Q: The target is the ester cyclase from Chloroflexota, and the binder is a 64-residue minibinder. Every structure and outcome discussed here is computed: a structure prediction model scores each interface, and no assay has tested any of them.
Target sequence: MSIKENKAVIRRAYDLMNRGDLTGFFHLLAPEYTEHFTDRDMPLKQAKDSNTDFFTAFPDAHATIDDMVAEGDKVAVRETWTGTHRGEYMGIAATRKKINITNTLIVRIAGGKWAELWGTADELRLMRQLGAIPKM
Starting binder: SRRERRRARRAELAEHQTNADIQKNVIGVLDRQGASGSRTLFRQLKEIRARTLARIAELQRLLA

Computed backbone of the complex, before any changes:
């Protein structure tokens, strides 16, 4: 597939997630999909569960694509997630606090689907925003 | 003033006690997730909680 087509797959995935259509987003994941986030490796089932947990806790979660570049079968994305903490997340009861977190990821597209993802997140920033760590 | 310092310390103590409880809960979730959980965050939160507990103990001593 062309880099244009690979970028379109990414944009469709974000559109589905931003509409709350996780089932539609999950259909864009290959059966062999593996997500590598910081030092976590999650095959398809765990990745789906992780995404379901996030959107359950932040039902208004919204991702903005800040930058997107593609080469070969890979698309790099710089993204910003916003949302309101309305459900339990990572053992933290709903706080109604707003989150603003920025992630960087590379997605490998194969056959028009997400086959593999490498990402980095500022996990401590999220913990501070949810009140788990005192402000300095 | 002495009164203002004690009030500030009580407020700080209450905040740290809340933080330590939340940190304990998150650490527990990460521990149960094993390899599927963030090992980096797990180590960071354990270290942060140790410092939070030490500060709680210090504030309790100062307010005794």
């Amino acid at each position: 597939m062309s880099i244009k087509e690979n970028k379109a797959v990414i944009r469709r995935a974000y559109d589905l997630m931003n509409r709350g259509d996780l089932t539609g987003f999950f259909h864009l994941l290959a059966p062999e999909y593996t997500e590598h986030f910081t030092d976590r490796d999650m095959p398809l089932k765990q990745a789906k569960d992780s995404n379901t947990d996030f959107f359950t806790a932040f039902p208004d979660a919204h991702a903005t694509i800040d930058d997107m570049v593609a080469e070969g079968d890979k698309v790099a994305v710089r993204e910003t997630w916003t949302g309101t903490h309305r459900g339990e997340y990572m053992g933290i009861a709903a706080t109604r606090k707003k989150i603003n977190i920025t992630n960087t990821l590379i997605v490998r597209i194969a056959g028009g689907k997400w086959a593999e993802l490498w990402g980095t997140a500022d996990e401590l920033r999220l913990m501070r925003q949810l009140g788990a760590i005192p402000k300095m | 003033s002495r009164r203002e310092r004690r009030r500030a310390r009580r407020a700080e103590l209450a905040e740290h006690q809340t933080n330590a409880d939340i940190q304990k809960n998150v650490i527990g979730v990460l521990d149960r997730q094993g390899a599927s959980g963030s090992r980096t965050l797990f180590r960071q939160l354990k270290e942060i909680r140790a410092r939070t507990l030490a500060r709680i103990a210090e504030l309790q001593r100062l307010l005794a």
The first trial makes three mutations together: serine in place of Val26 on helix 1, arginine in place of Gly37 in the loop, and alanine in place of Leu45 on helix 2. How does it fare?

A: It is predicted to bind far worse, so the starting design stays the current lead. There, binder Val26 packs against target Ile92 and Met127, Leu45 covers target Ile133, and Gly37 lightly touches target Arg40. The model can't place the variant with confidence, so its new contacts are unknown. Two greasy side chains shrink or turn polar, which may be the trouble, but the trial can't separate the three.

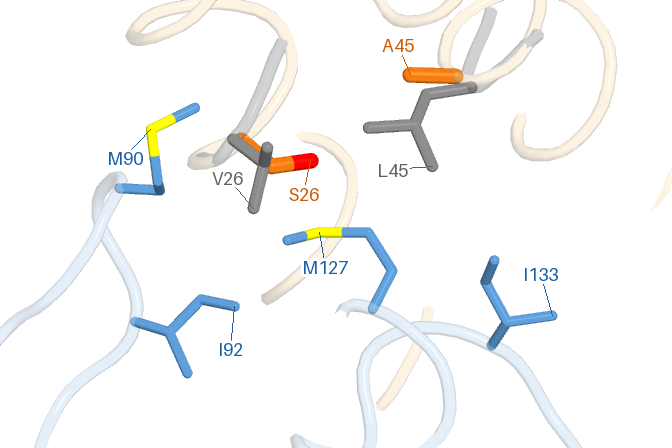
Serine in place of Val26 and alanine in place of Leu45, laid onto the earlier design's pose, with old side chains gray, new ones orange and target residues, including Ile92 and Ile133, blue. Throughout, dashed lines are the polar contacts of just the one model drawn; the text counts only contacts that most of the models share.

Q: Next, a single mutation at the start of helix 2: aspartate in place of Arg39.

A: The modelled interaction gets far weaker, and the current lead stands. In the lead, the backbone of Arg39 hydrogen-bonds to target Asp39. With aspartate, no reliable placement emerges. A likely reason is charge: the mutation swaps a positive side chain for a negative one beside an acidic target residue.

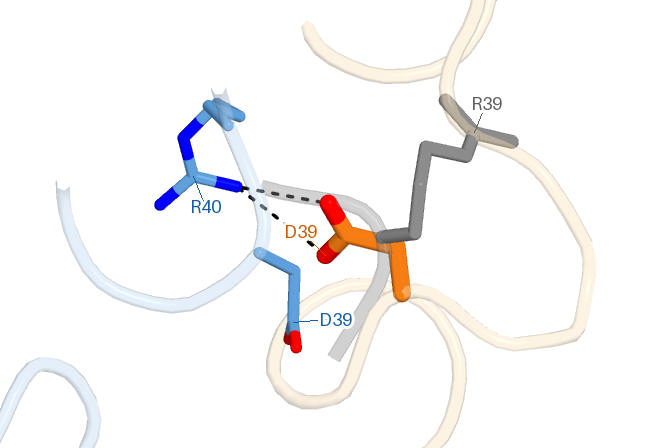
Aspartate in place of Arg39, near target Asp39 and Arg40.

Q: What about three at once: histidine in place of Leu30 on helix 1, glycine in place of Ala35 in the loop, and methionine in place of Arg43 on helix 2?

A: This variant is predicted to bind far worse and is dropped. Leu30 packs on target Met90 in the current lead, while Ala35 and Arg43 make only light contact, with target Arg40 and Asp41 and with target Asp39 respectively. The variant's pose is too uncertain to read. Putting a polar ring where leucine meets methionine may hurt, though the blame can't be assigned to one mutation.

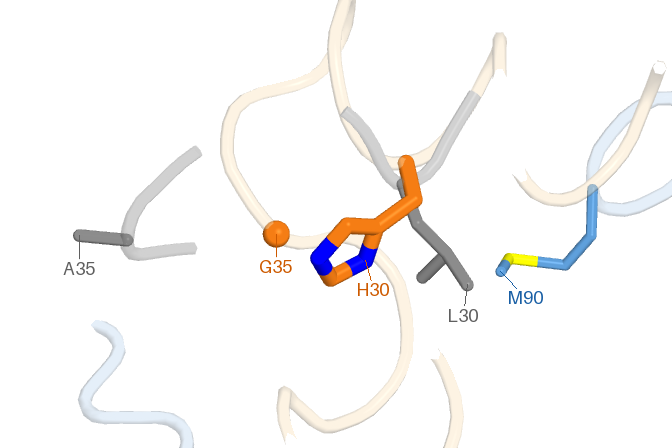
Histidine in place of Leu30 and glycine in place of Ala35, laid onto the earlier design's pose, with target Met90.

Q: The next trial combines valine in place of Ile22, isoleucine in place of Val29, both on helix 1, and histidine in place of Arg39 on helix 2.

A: Again the prediction is far worse, and the current lead is unchanged. Ile22 packs on target Ile92 and Ala132, Val29 on target Met90, and the backbone of Arg39 bonds to target Asp39. None of this can be traced in the variant, which has no dependable pose. The two helix 1 swaps stay greasy, so losing arginine's full positive charge near Asp39 is a reasonable suspect, but not an isolated one.

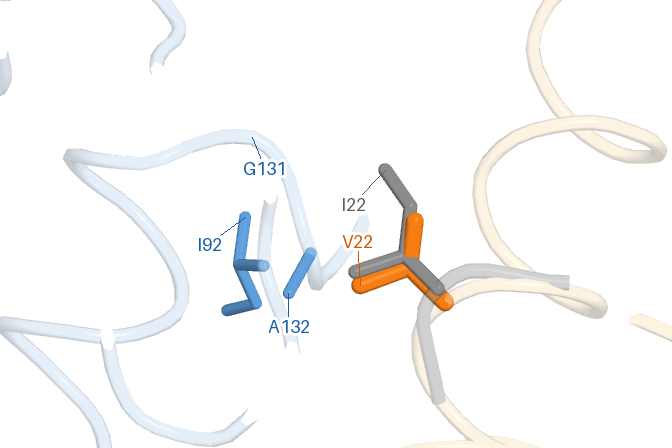
Valine in place of Ile22, near target Ile92, Gly131 and Ala132.

Q: Now proline in place of Leu30 on helix 1, with phenylalanine in place of Leu41 and tyrosine in place of Leu45 on helix 2.

A: The modelled interaction becomes far weaker, so nothing is carried forward. The three leucines pack on target Met90, on target Glu123 and Met127, and on target Ile133, in that order. The model finds no trustworthy arrangement for the variant. Proline commonly disrupts helices, and the aromatic rings are bulkier than leucine; either could contribute.

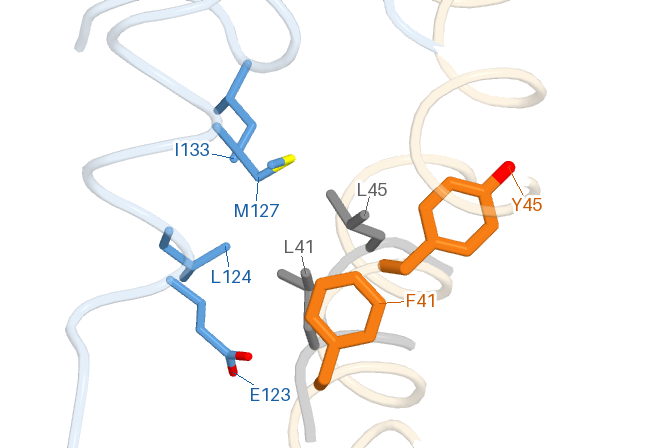
Phenylalanine in place of Leu41 and tyrosine in place of Leu45, laid onto the earlier design's pose, with target Glu123, Met127 and Ile133.

Q: Further along helix 2, what does valine in place of Ile48 do?

A: It is predicted to bind worse, though not drastically, and the current lead remains. Both isoleucine and valine pack on target Ile133, so the contact survives in kind. Valine is one carbon smaller and probably fills the space less well.

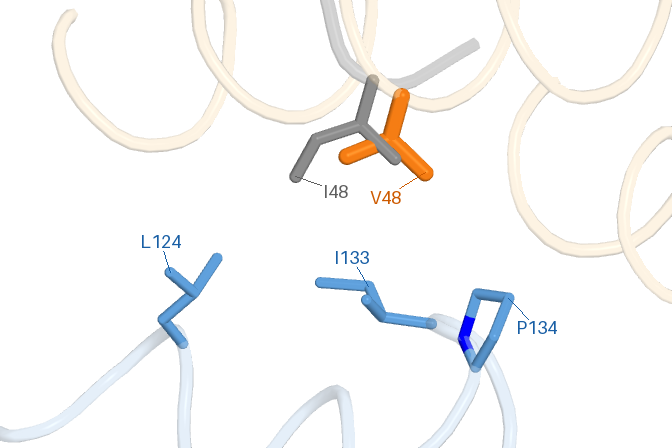
Valine in place of Ile48, near target Ile133 and Pro134.

Q: And tryptophan in place of Gln44, also on helix 2?

A: The prediction is far worse, and the mutation is discarded. Gln44 packs on target Leu124 in the current lead; with tryptophan, the model loses confidence in how the partners fit together. Tryptophan is much larger than glutamine, so crowding is a plausible cause.

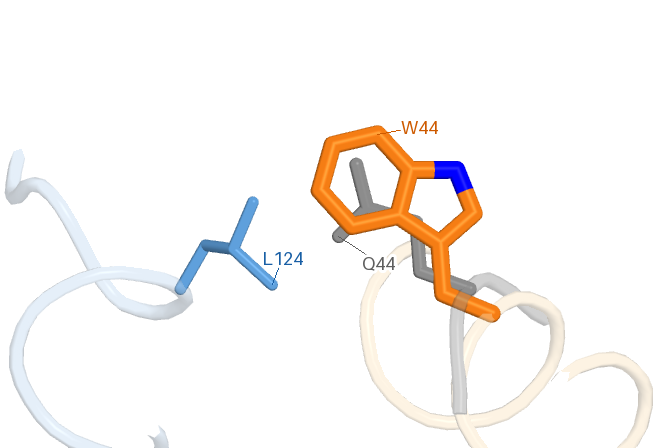
Tryptophan in place of Gln44, near target Leu124.

Q: Leu45 returns, this time alone, with lysine in its place.

A: The modelled interaction gets far weaker, and the current lead keeps its leucine. That leucine packs on target Ile133, a greasy neighbor. No firm pose is available for the lysine variant, but a charged side chain is an unlikely match for isoleucine. This trial shows that a mutation at Leu45 can be costly by itself.

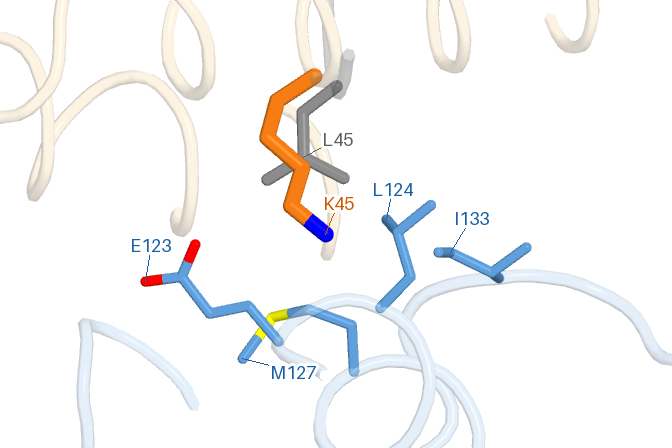
Lysine in place of Leu45, laid onto the earlier design's pose, with target Leu124, Met127 and Ile133.

Q: Leu30 also returns alone: phenylalanine in its place on helix 1.

A: This is predicted to bind far worse, leaving the current lead as it is. Leu30 packs on target Met90, and the phenylalanine variant has no settled placement there. Phenylalanine is greasy too, so polarity can't be the explanation; its bulkier ring may simply not fit.

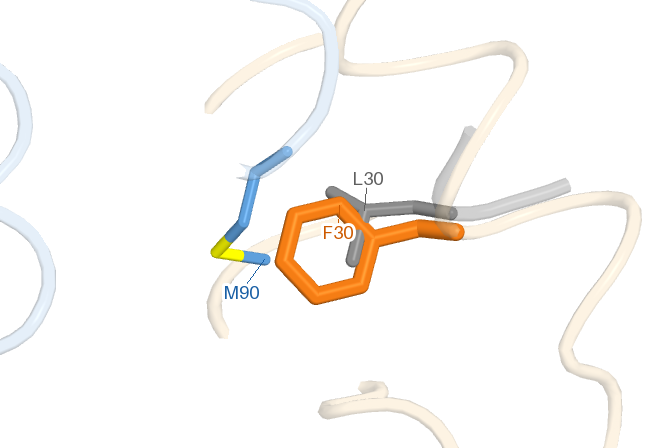
Phenylalanine in place of Leu30, near target Met90.

Q: Consider methionine in place of Leu41 on helix 2.

A: The variant is predicted to bind worse, and the current lead holds. Methionine still packs on target Glu123 and Met127, just as leucine does. The listed contacts therefore don't explain the loss.

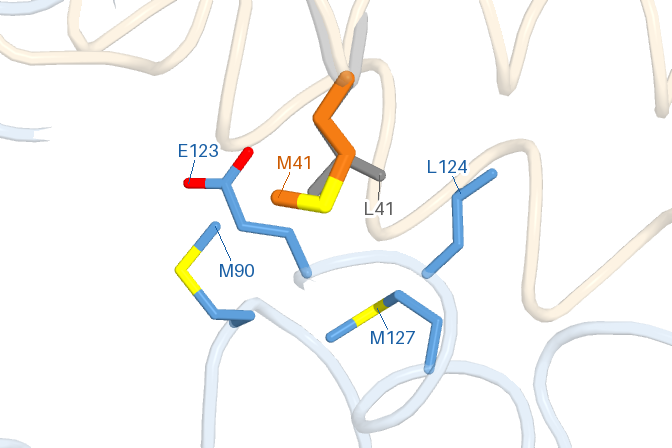
Methionine in place of Leu41, near target Glu123, Leu124 and Met127.

Q: Serine in place of Arg39, with nothing else altered?

A: The modelled interaction is far weaker, and arginine stays in the current lead. Its backbone bond to target Asp39 can't be followed into the variant, whose pose is unclear. Serine is small and uncharged, so the result fits the idea that a positive charge helps near Asp39.

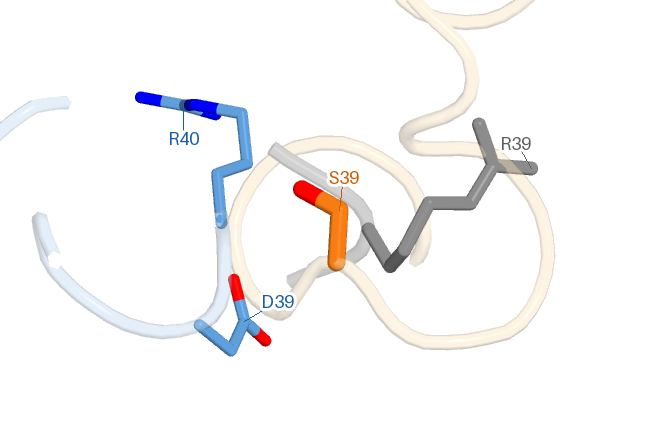
Serine in place of Arg39, near target Asp39 and Arg40.

Q: In the loop between the helices, what follows from glutamine in place of Gly37?

A: It is predicted to bind worse, so glycine is retained. Glycine only grazes target Arg40, and glutamine grazes target Asp39 as well. A little more contact brings no predicted benefit, and the contacts don't say why.

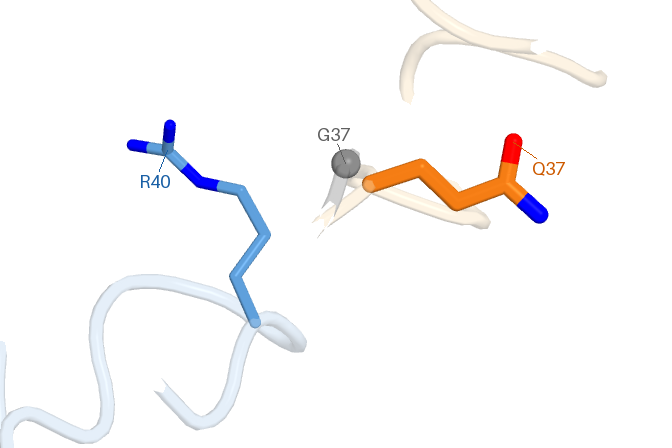
Glutamine in place of Gly37, near target Arg40.

Q: Another combination: asparagine in place of His16 and alanine in place of Val29 on helix 1, plus methionine in place of Gly37 in the loop.

A: The prediction is worse, and the current lead stays put. His16 packs on target Pro134, but asparagine holds no steady contact. Alanine still packs on target Met90, as valine does, and methionine adds a light touch on target Asp39 to the one on Arg40. The lost proline contact and the smaller side chain at position 29 may both matter; the trial doesn't separate them.

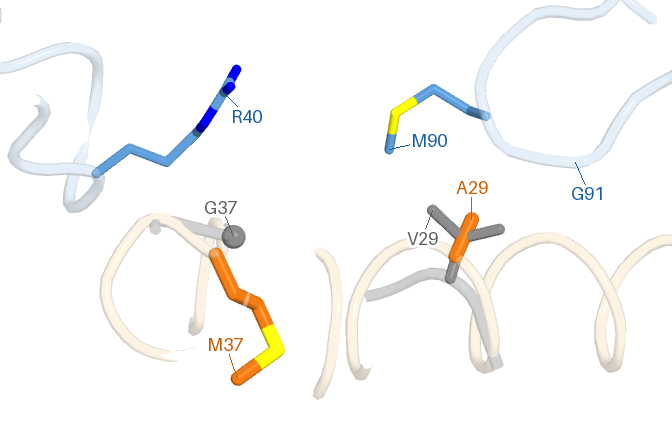
Alanine in place of Val29 and methionine in place of Gly37, near target Met90 and Arg40.

Q: Next door in the loop, lysine in place of Ser38.

A: The modelled interaction gets weaker, and serine is kept. Serine packs on target Arg40 and hydrogen-bonds to target Glu123. Lysine gains a salt bridge with Glu123, yet it also sits close to Arg40, which carries the same positive charge. That repulsion may outweigh the gain.

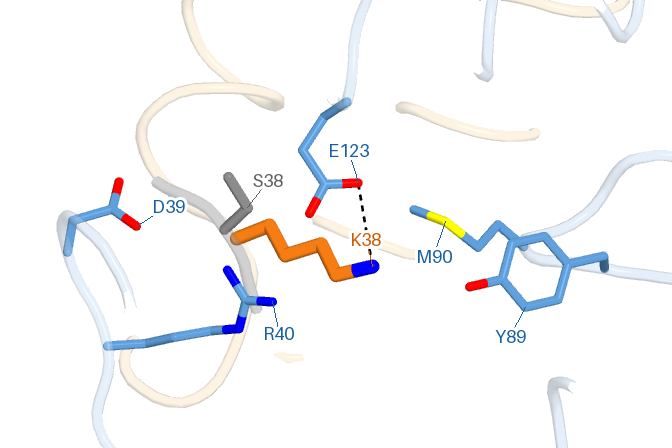
Lysine in place of Ser38, near target Arg40 and Glu123.

Q: How about valine in place of Leu41 on helix 2?

A: It is predicted to bind far worse and goes no further. Leucine packs on target Glu123 and Met127; valine keeps Glu123 but trades Met127 for Leu124. Elsewhere, binder Asn25 and Gln33 pick up packing on target Gly91 and Met90, without rescuing the prediction. Valine's shorter side chain probably covers this spot less well.

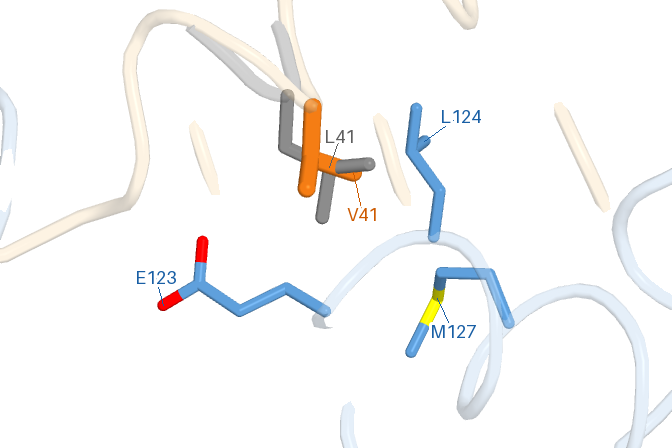
Valine in place of Leu41, near target Glu123, Leu124 and Met127.

Q: Farther down helix 2, valine in place of Thr52.

A: This one is predicted to bind better and becomes the current lead. Threonine makes no steady contact with the target, whereas valine packs on target Pro134. Swapping a polar group for a greasy one beside proline likely helps.

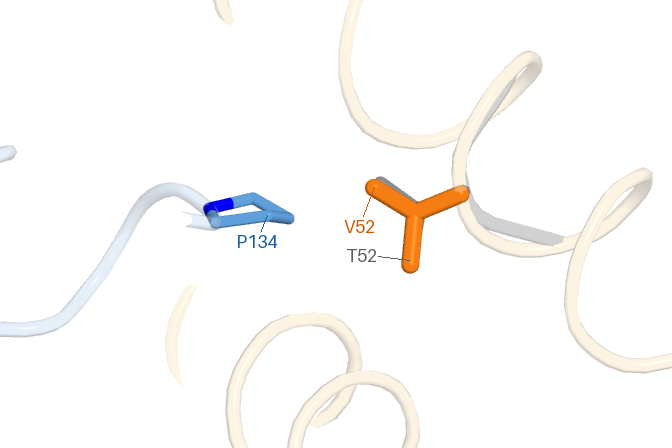
Valine in place of Thr52, near target Pro134.

Q: With Val52 in place, three mutations arrive together: lysine in place of Ile22 on helix 1, and histidine in place of Phe42 and isoleucine in place of Arg51 on helix 2.

A: The modelled interaction gets stronger, and all three are carried forward. Lys22 keeps isoleucine's packing on target Ile92 and Ala132 and adds a hydrogen bond to the backbone of target Leu130. Positions 42 and 51 have no steady target contact before or after. Asn25 and Arg39 gain bonds to the backbones of target Gly91 and Asp39, while Leu41 loses packing on target Leu124. Lysine, both long and polar, may account for part of the gain, but the credit can't be divided.

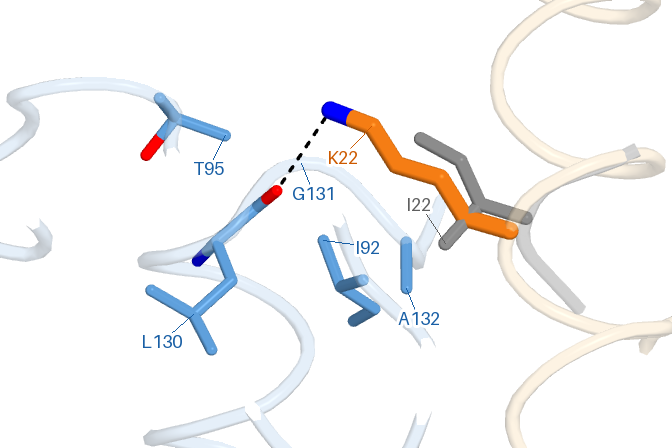
Lysine in place of Ile22, near target Ile92, Leu130 and Ala132.

Q: From that design, proline in place of Val26 on helix 1.

A: The prediction is far worse, and the current lead retains valine. Val26 now packs on target Met90, Ile92 and Met127, but the proline variant gives no convincing pose. Proline in a helix tends to disturb it, the likeliest explanation here.

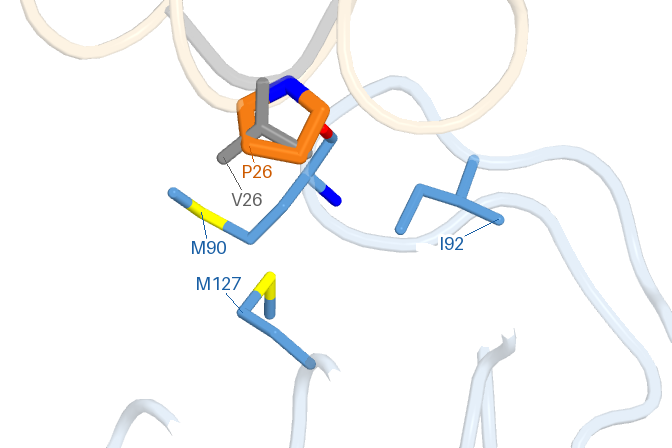
Proline in place of Val26, laid onto the earlier design's pose, with target Met90, Ile92 and Met127.

Q: And serine in place of Asn19, also on helix 1?

A: It is predicted to bind better and replaces the current lead. Serine keeps everything asparagine does: a hydrogen bond to the backbone of target Gly131 and packing on target Ala132 and Pro134. The new contacts come from binder Glu15, which packs on Pro134 and bonds to the backbone of target Lys135. Serine's smaller size may make room for this.

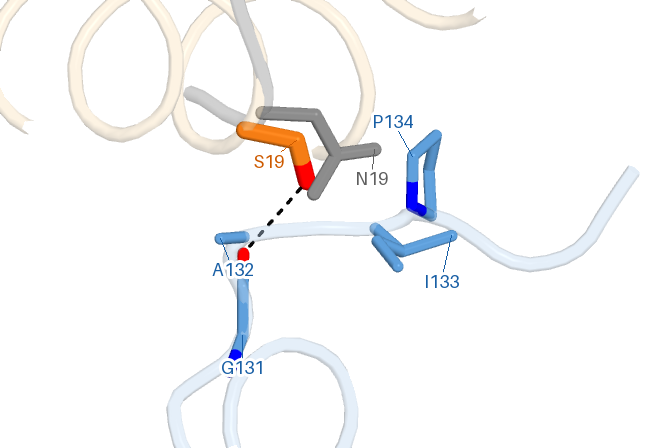
Serine in place of Asn19, near target Gly131, Ala132 and Pro134.

Q: Which design finishes best, and what does this target want from a binder?

A: The best is this Ser19 design, which also carries Lys22, His42, Ile51 and Val52. It is predicted to bind far better than the starting design.
Best design: SRRERRRARRAELAEHQTSADKQKNVIGVLDRQGASGSRTLHRQLKEIRAIVLARIAELQRLLA

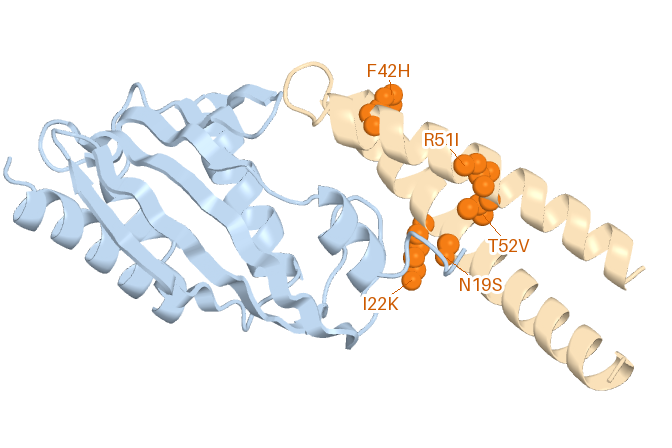
The whole complex, with the target pale blue, the binder pale orange and the side chains that differ from the start shown as orange spheres.

The predictions favor a greasy core of moderate size. On helix 1, Val26, Val29 and Leu30 face target Met90, with Val26 also reaching Ile92 and Met127. On helix 2, Leu41 meets Glu123 and Met127, and Ile48 meets Ile133. Leucine looks best of those tried at 30, 41 and 45, although some replacements were tested only in combinations. Val52 adds a useful greasy contact with Pro134.

Around target residues 130 to 135, polar side chains that reach the backbone appear to suit helix 1: Glu15, Ser19, Lys22 and Gln23. The case for Ser19 is isolated; that for Lys22 is not.

Arg39 seems worth keeping beside target Asp39, since aspartate and serine each fare far worse alone. The predictions also advise against proline at 26, tryptophan at 44, lysine at 45 and, more mildly, lysine at 38 near target Arg40. Gly37 is best left alone on present evidence, though the reason is unclear.